The target is a GUN4-like domain-containing protein from Nostocales.

Target sequence: MAKNQTQIFHQKSWFSLDTHNYAFVNRYYSTGALGIYKKLKNFLADGKWREANEETRIVMLKVAGRSQEGFFQEEDIERFPRQDLETIDRLWRSYSLDRFGFNIQRYIWQNVQEDWHEFGDCLKWGYYDEWDNFQWISKEEINFTLNAPEGHLPAVFPCLTQSKRYSCGMGF

Starting minibinder: MSSDEGFSPEERVDALDAVLGPRYDPGMSLEEMLEVTDEVREEFRAAAEEEGLLDNPLVQMIARALDREYNYYRELVERRRRR

Structure prediction before any mutation:
Amino acid sequence: MAKNQTQIFHQKSWFSLDTHNYAFVNRYYSTGALGIYKKLKNFLADGKWREANEETRIVMLKVAGRSQEGFFQEEDIERFPRQDLETIDRLWRSYSLDRFGFNIQRYIWQNVQEDWHEFGDCLKWGYYDEWDNFQWISKEEINFTLNAPEGHLPAVFPCLTQSKRYSCGMGF
Amino acid sequence: MSSDEGFSPEERVDALDAVLGPRYDPGMSLEEMLEVTDEVREEFRAAAEEEGLLDNPLVQMIARALDREYNYYRELVERRRRR
């Protein structure tokens, strides 16, 4: 209802007959419809990767209703809307030549069979030191450039994995 | 490709959100995302053809964005199945 697109996604309802000249399609798919994601888009379009990463955390907290708490509860992760995850992912992909985004991270997570240390190593959110002990990088060590490895950004989970609240059972 | 030259990445993301968003459920796998994207891709083109809109630049942009989204999920799914 609030997203009136539900009715237009049925095969016969995507195009209004009274606006055959495409006004309906233009009205619903024009610029300015991103809502809470406009700030994120602007940072990505300007190549401000650090700010885009922080805004990703901020907007996810807003969607989950956790802006005052500043962190997710475990149930927020399980209930997080897929549509919002995909919108964020598409914004990151669109401005990063498909190098960044959540779906690359999901692929890697499953490819390493849910091993957190291998996941961190693949994304360069961590490394094995000279004694083979795994070390998570600090926030200051995140690479906020387009040269970072595939899937390195958005880096919203390194804080989460260092916080025991999120490191087990993440469903992204 | 040339049909996308007048559209920003923001416009393409917004269009995909509008067209695909209602079909998503929490917990969908990459394989399920691929299937849904393929269904919507086919439905959108069929509806556009029925309405005589296949040559419309906005419709073409949306159809191509759906194709790119489908290919993206397919790439990820095919990478993962190499076990």
């Amino acid at each position: 209802m609030a997203k009136n697109q539900t009715q237009i996604f049925h095969q016969k309802s995507w195009f209004s007959l009274d606006t055959h000249n495409y006004a309906f399609v233009n009205r619903y798919y024009s610029t300015g419809a991103l809502g809470i994601y406009k700030k994120l888009k602007n940072f990505l379009a300007d190549g401000k990767w650090r700010e885009a990463n922080e805004e990703t955390r901020i907007v996810m907290l807003k969607v989950a209703g956790r802006s005052q708490e500043g962190f997710f509860q475990e149930e927020d992760i399980e209930r997080f809307p897929r549509q919002d995850l995909e919108t964020i992912d598409r914004l990151w992909r669109s401005y990063s030549l498909d190098r960044f985004g959540f779906n690359i991270q999901r692929y890697i997570w499953q490819n390493v069979q849910e091993d957190w240390h291998e996941f961190g190593d693949c994304l360069k959110w961590g490394y094995y030191d000279e004694w083979d002990n795994f070390q998570w990088i600090s926030k200051e060590e995140i690479n906020f450039t387009l040269n970072a490895p595939e899937g390195h950004l958005p880096a919203v989970f390194p804080c989460l994995t260092q916080s025991k609240r999120y490191s087990c059972g993440m469903g992204f | 490709m040339s049909s996308d030259e007048g559209f920003s990445p923001e416009e393409r993301v917004d269009a995909l959100d509008a067209v695909l968003g209602p079909r998503y459920d929490p917990g969908m796998s990459l394989e399920e995302m691929l299937e849904v994207t393929d269904e919507v891709r086919e439905e959108f083109r069929a509806a556009a053809e029925e309405e005589g809109l296949l040559d419309n630049p906005l419709v073409q942009m949306i159809a191509r964005a759906l194709d790119r989204e489908y290919n993206y999920y397919r790439e990820l799914v095919e990478r993962r199945r190499r076990r």

Every structure and binding outcome here was predicted by computer, and none was measured in an experiment.

## Variant 1: E11P, G21H, N56M

Once E11P, G21H and N56M were made, the predicted interaction was severely undermined. The binder's Glu11 and Gly21, in helix 1, had only grazed the target, while loop residue Asn56 had rested against the target's Tyr22. The variant had no reliable placement, leaving the cause unclear. The starting design remained the baseline.

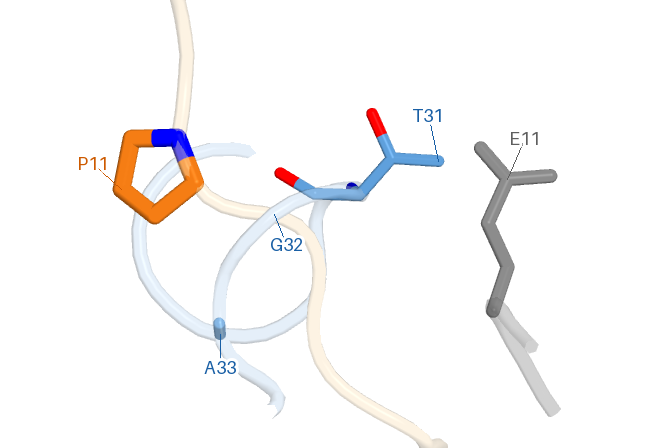
E11P overlaid on the baseline pose near Thr31, Gly32 and Ala33, with the old side chain gray, the new one orange and target residues blue. Dashes in these pictures mark polar contacts in a single prediction; some don't hold up in repeat predictions, and the text doesn't count them.

## Variant 2: L30V, L53S

The bottom line on L30V and L53S was poorer predicted binding. In helix 2, the binder's Leu30 had nestled against the target's Asn103, Arg106 and Tyr107, but valine only brushed Arg106 and Gln110. Serine in place of loop residue Leu53 gave up close contact with the target's Phe15 and Tyr22. Both smaller side chains probably buried less surface.

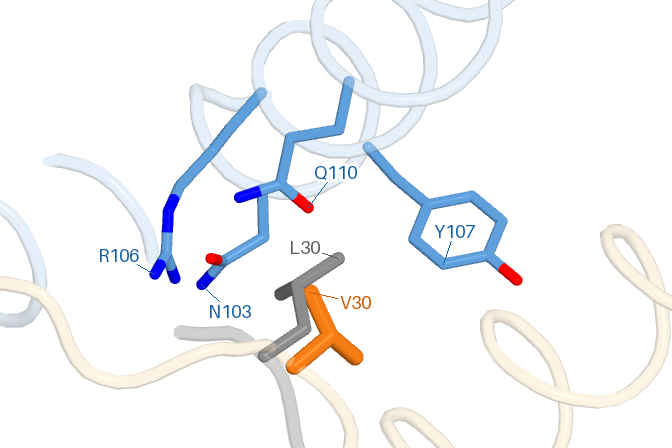
L30V beside the target's Asn103, Arg106, Tyr107 and Gln110.

## Variant 3: E11W, L30M, E43F

With E11W, L30M and E43F, predicted binding went down. The binder's Trp11 gained a firmer contact with the target's Tyr29, but Met30 held only Arg106 of leucine's partners. In helix 2, Phe43 lost the contact glutamate had made with the target's Trp14. Those losses may have outweighed the gain.

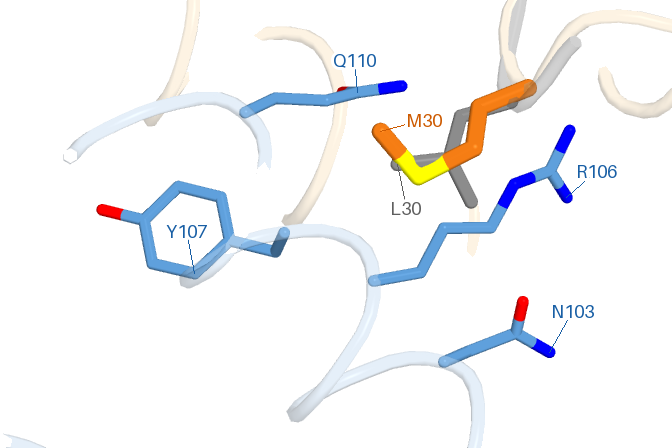
L30M beside the target's Asn103, Arg106, Tyr107 and Gln110.

## Variant 4: G27A, M28K, L53A

Benchmarked against the baseline, G27A, M28K and L53A ranked far lower for predicted binding, with no dependable pose. All sit in binder loops: Gly27 had skimmed the target's Arg82, and the Met28 backbone had hydrogen-bonded to Arg106. Lysine may have been unwelcome near those arginines, and alanine has little of Leu53's reach toward the target's Phe15 and Tyr22.

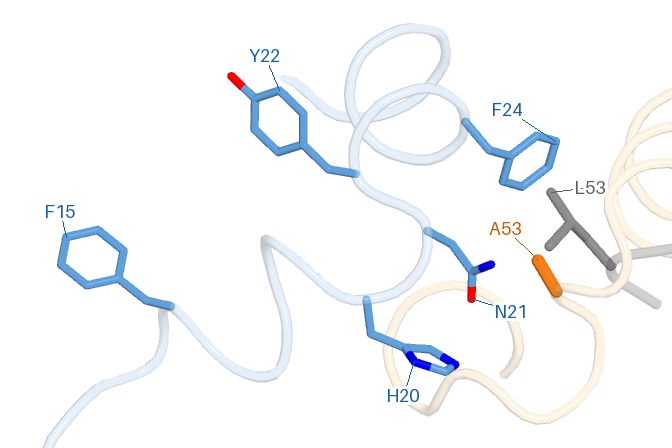
L53A near the target's Phe15, Tyr22 and Phe24.

## Variant 5: S29A, L76E, R79W

S29A, L76E and R79W greatly weakened predicted affinity, and no convincing pose emerged. The binder's loop residue Ser29 had been marginal. In helix 3, however, Leu76 and Arg79 had both leaned on the target's Tyr107, and Arg79 had formed a salt bridge with Glu150. Putting a charge in a hydrophobic contact and removing that bridge were both plausible costs.

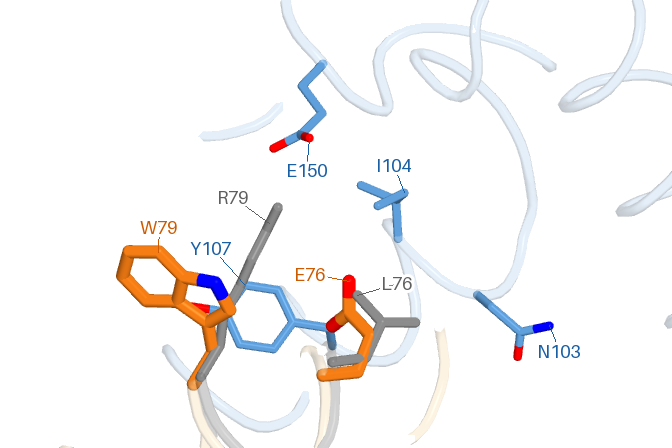
L76E and R79W overlaid on the baseline pose near the target's Asn103, Tyr107 and Glu150.

## Variant 6: P9I, A18V

Versus the baseline, P9I with A18V was predicted to bind better. At the start of helix 1, the binder's Pro9 had touched the target's Tyr95, and isoleucine reached Ser94 as well. Position 18 had no consistent contact before or after. Isoleucine's broader nonpolar surface may have helped, though it was not tested alone. Both changes entered the baseline.

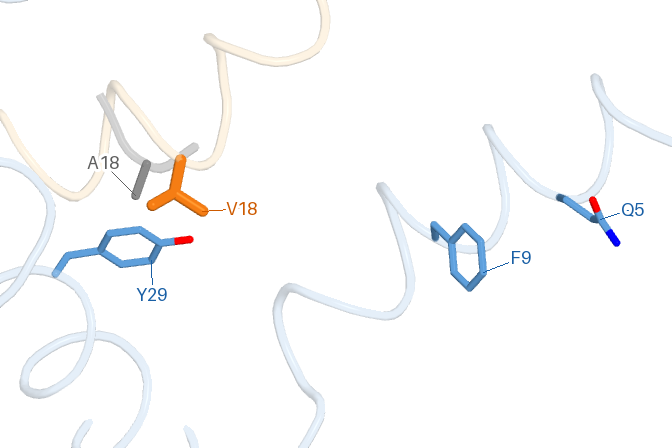
A18V near the target's Gln5, Phe9 and Tyr29.

## Variant 7: D25R, Y72F

Once D25R and Y72F were made, the modelled interaction strengthened. The binder's loop position 25 just grazed the target's Arg82 either way. In helix 3, Phe72 kept tyrosine's contacts with the target's Arg93 and Asn103 and added Ile104. Dropping the hydroxyl may have suited that hydrophobic neighbor. Both changes were carried forward.

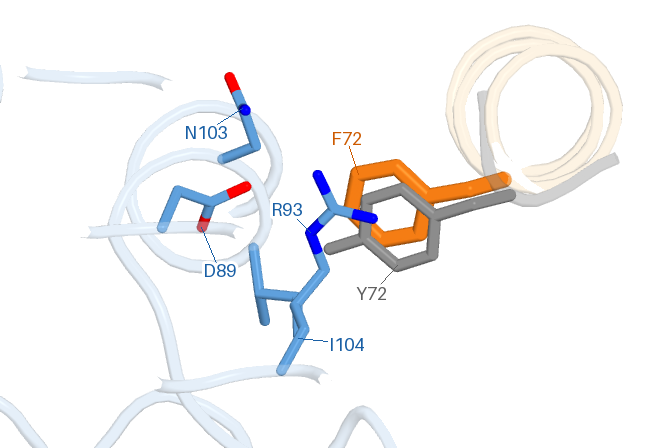
Y72F among the target's Asp89, Arg93, Asn103 and Ile104.

## Variant 8: E69D, F72K

For E69D and F72K, the bottom line was much poorer predicted binding, without a trustworthy pose. In helix 3, the binder's Glu69 had formed salt bridges with the target's Arg90 and Arg93. Aspartate may have been too short to keep them, while Lys72 replaced a ring next to Arg93 with a potentially repulsive positive charge.

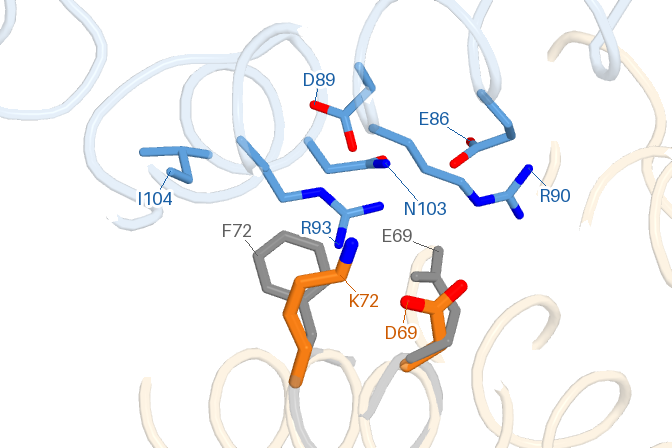
E69D and F72K overlaid on the baseline pose near the target's Arg90, Arg93, Asn103 and Ile104.

## Variant 9: E11I, L30W

Computed binding fell with E11I and L30W. The binder's position 11 made no lasting contact either way. Trp30 hydrogen-bonded to the target's Asn103 and lay against Arg106, Tyr107 and Gln110. However, the binder's Tyr73 lost its hydrogen bond to Asn103, and Arg79 its salt bridge to Glu150, suggesting that the bulky ring disturbed its neighbors.

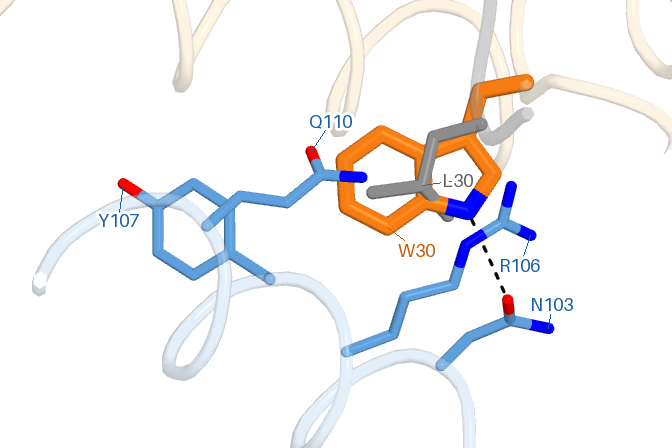
L30W beside the target's Asn103, Arg106, Tyr107 and Gln110.

## Variant 10: R25Y, L53K, Y73D

The R25Y, L53K and Y73D variant ranked far below the baseline for predicted binding. The binder's Tyr25 stayed peripheral, and Lys53 reached the target's Phe15, which leucine no longer steadily touched. In helix 3, Tyr73 had hydrogen-bonded to the target's Glu86 and Asn103, but aspartate kept only the Asn103 bond. The pose shifted, perhaps because Glu86 repelled the new charge.

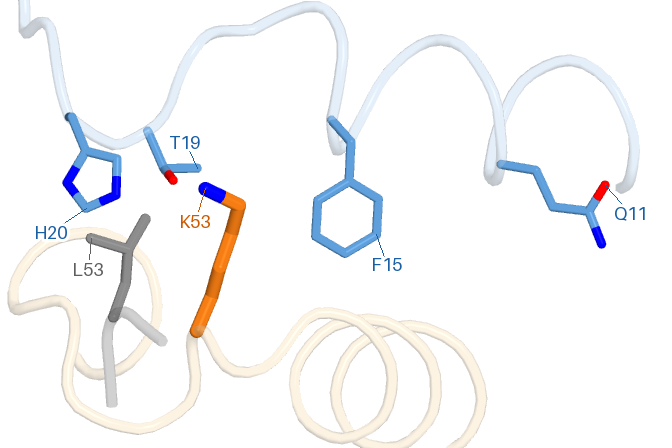
L53K near the target's Gln11, Phe15, Thr19 and His20.

## Variant 11: R23K, F44M

R23K and F44M sharply reduced predicted affinity, leaving the binder's placement uncertain. Its Arg23, in helix 1, had made no regular target contact, while Phe44, in helix 2, had rested against the target's Trp14. Losing that aromatic pairing may have mattered, though the contacts alone did not explain so large a drop.

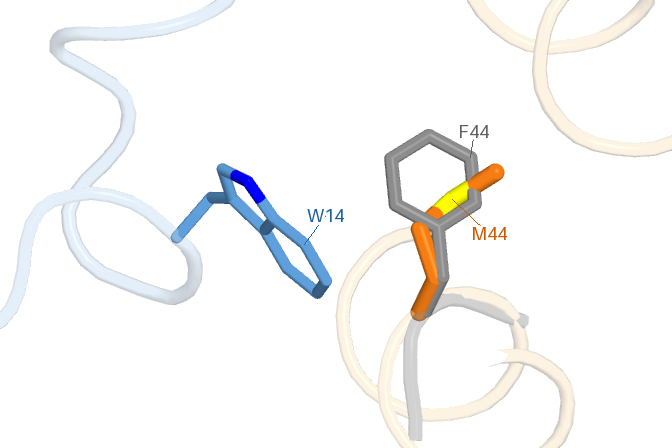
F44M overlaid on the baseline pose beside the target's Trp14.

## Variant 12: P26H, F44I

Relative to the baseline, P26H with F44I was predicted to bind far worse. The binder's loop residue Pro26 had skimmed the target's Glu78, whereas histidine hydrogen-bonded to that residue's backbone and touched the target's Arg79. Ile44 still met Trp14. The pose shifted, so losing proline's rigidity or phenylalanine's shape may have outweighed the new contacts.

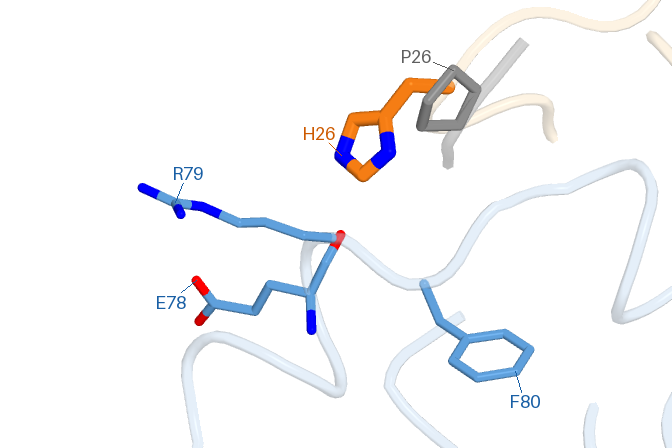
P26H near the target's Glu78, Arg79 and Phe80.

## Variant 13: V18I, E69P, F72V

With V18I, E69P and F72V in place, the predicted interaction was badly undermined and no clear pose remained. The binder's Val18 had by now settled against the target's Phe24 and Tyr28, where isoleucine would add bulk. Proline removed Glu69's salt-bridging charge and probably strained helix 3, while valine offered less surface than Phe72.

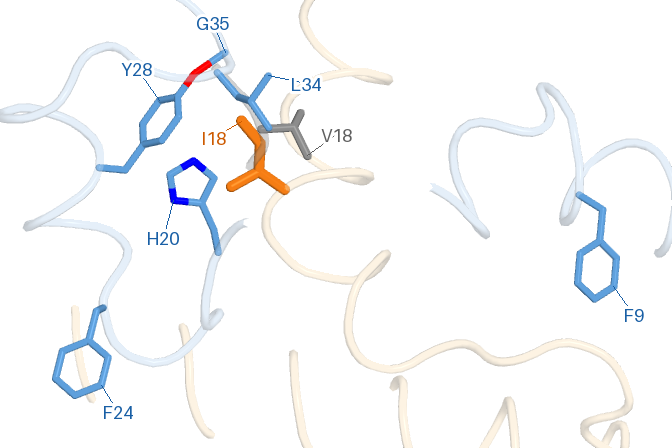
V18I near the target's Phe24, Tyr28 and Leu34.

## Variant 14: E10P, D17N, R80L

The bottom line on E10P, D17N and R80L was improved predicted binding, with a shifted pose. The binder's Pro10, in a helical first turn where proline fits well, still touched the target's Leu34 and Lys41 but gave up glutamate's salt bridge to Lys41. Asn17 kept the hydrogen bond to Thr87 and lost one to Gln83.

In helix 3, Leu80 surrendered arginine's hydrogen bond to the target's Gln110 but lay against Tyr107, Gln110 and now Asn111. Snug fit may have mattered more than charge at these sites. All three changes joined the baseline.

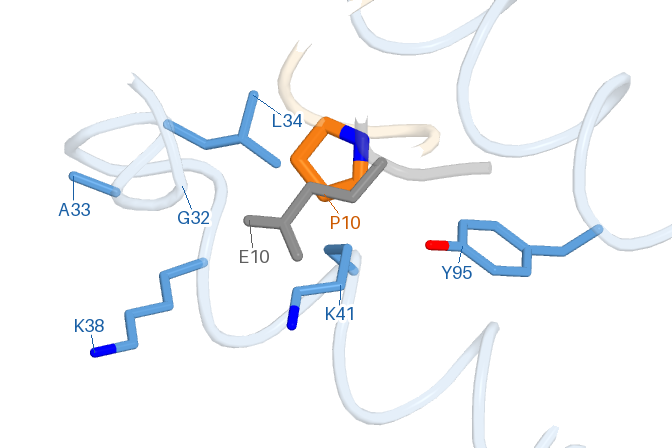
E10P near the target's Ala33, Leu34, Lys41 and Tyr95.

## Variant 15: I9M, L30F

Predicted binding dropped steeply with I9M and L30F. Both binder residues kept their target partners: Ser94 and Tyr95 for Met9, and Asn103, Arg106 and Tyr107 for Phe30. Yet the pose shifted, and the binder's Leu76 and Leu80 lost Asn103 and Asn111, respectively. The new shapes may have unseated helix 3.

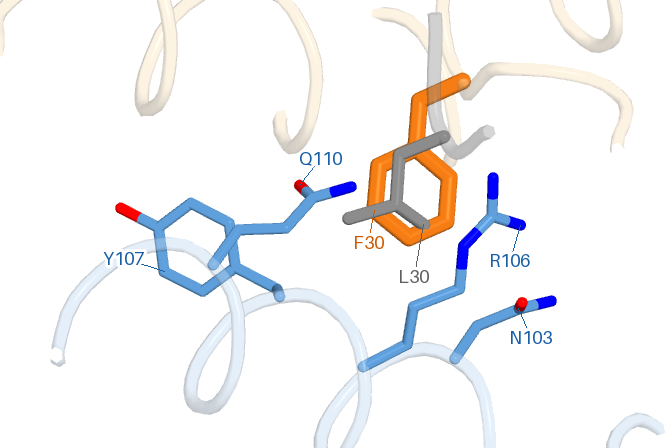
L30F beside the target's Asn103, Arg106, Tyr107 and Gln110.

## Variant 16: L30I, E43D

Against the baseline, L30I with E43D ranked far lower for predicted binding. The binder's Ile30 kept leucine's partners and added a backbone hydrogen bond with the target's Gln110. Asp43 bridged to the target's Lys12, where glutamate had no stable contact. The pose moved and Leu80 again lost Asn111, but the contacts did not account for a decline this large.

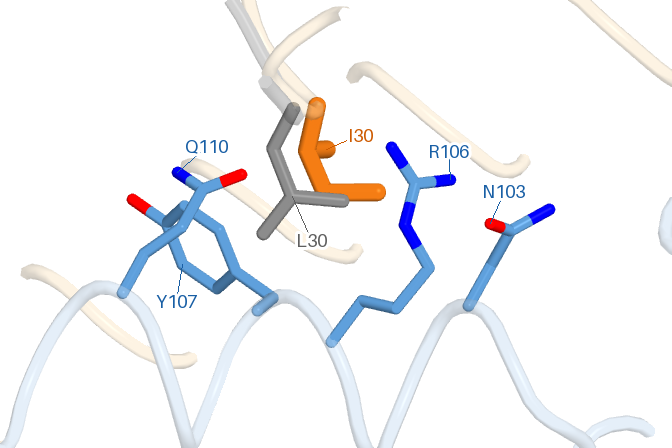
L30I beside the target's Asn103, Arg106, Tyr107 and Gln110.

## Variant 17: D14Y, L58M, R83S

D14Y, L58M and R83S greatly weakened expected affinity and left no credible pose. The binder's Asp14 (helix 1) had touched the target's Leu34, Leu58 (helix 3) had met Val25, and the terminal Arg83 had hydrogen-bonded to Asn111. Tyrosine may have crowded its site, or serine fallen short of Asn111.

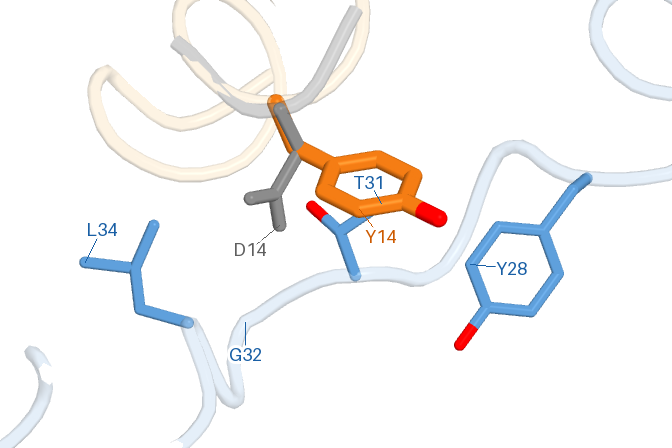
D14Y overlaid on the baseline pose near the target's Tyr28, Thr31 and Leu34.

## What this target wants

Variant 14 was the best design, carrying P9I, E10P, D17N, A18V, D25R, Y72F and R80L. It was predicted to bind far better than the start, with a confidently modelled interface.

Final sequence: MSSDEGFSIPERVDALNVVLGPRYRPGMSLEEMLEVTDEVREEFRAAAEEEGLLDNPLVQMIARALDREYNFYRELVERLRRR

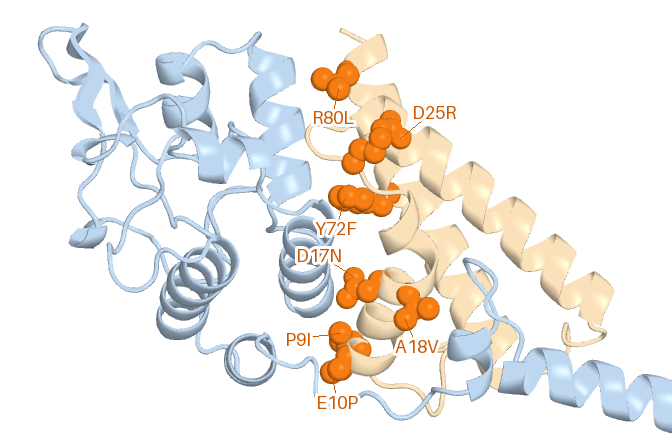
The final complex, with the target pale blue, the binder pale orange and changed side chains as orange spheres.

The predictions favored nonpolar binder residues along the target's helix from Asn103 to Asn111: leucines at 30, 76 and 80, and phenylalanine at 72. At the start of binder helix 1, they favored Ile9 against the target's Ser94 and Tyr95, and Pro10 against Leu34 and Lys41.

The favored polar contacts paired the binder's Glu69 with the target's Arg90 and Arg93, and the binder's Arg79 with Glu150. Hydrogen bonds ran from the binder's Asn17 to Thr87, Tyr24 to Arg90, Tyr73 to Glu86 and Asn103, and Arg83 to Asn111.

The predictions disfavored charges at binder positions 72, 73 and 76, and every tested replacement of Leu30, Phe44 or Glu69. Changes always came in groups, so these preferences are inferences, and extra contacts alone were no guarantee of better predicted binding.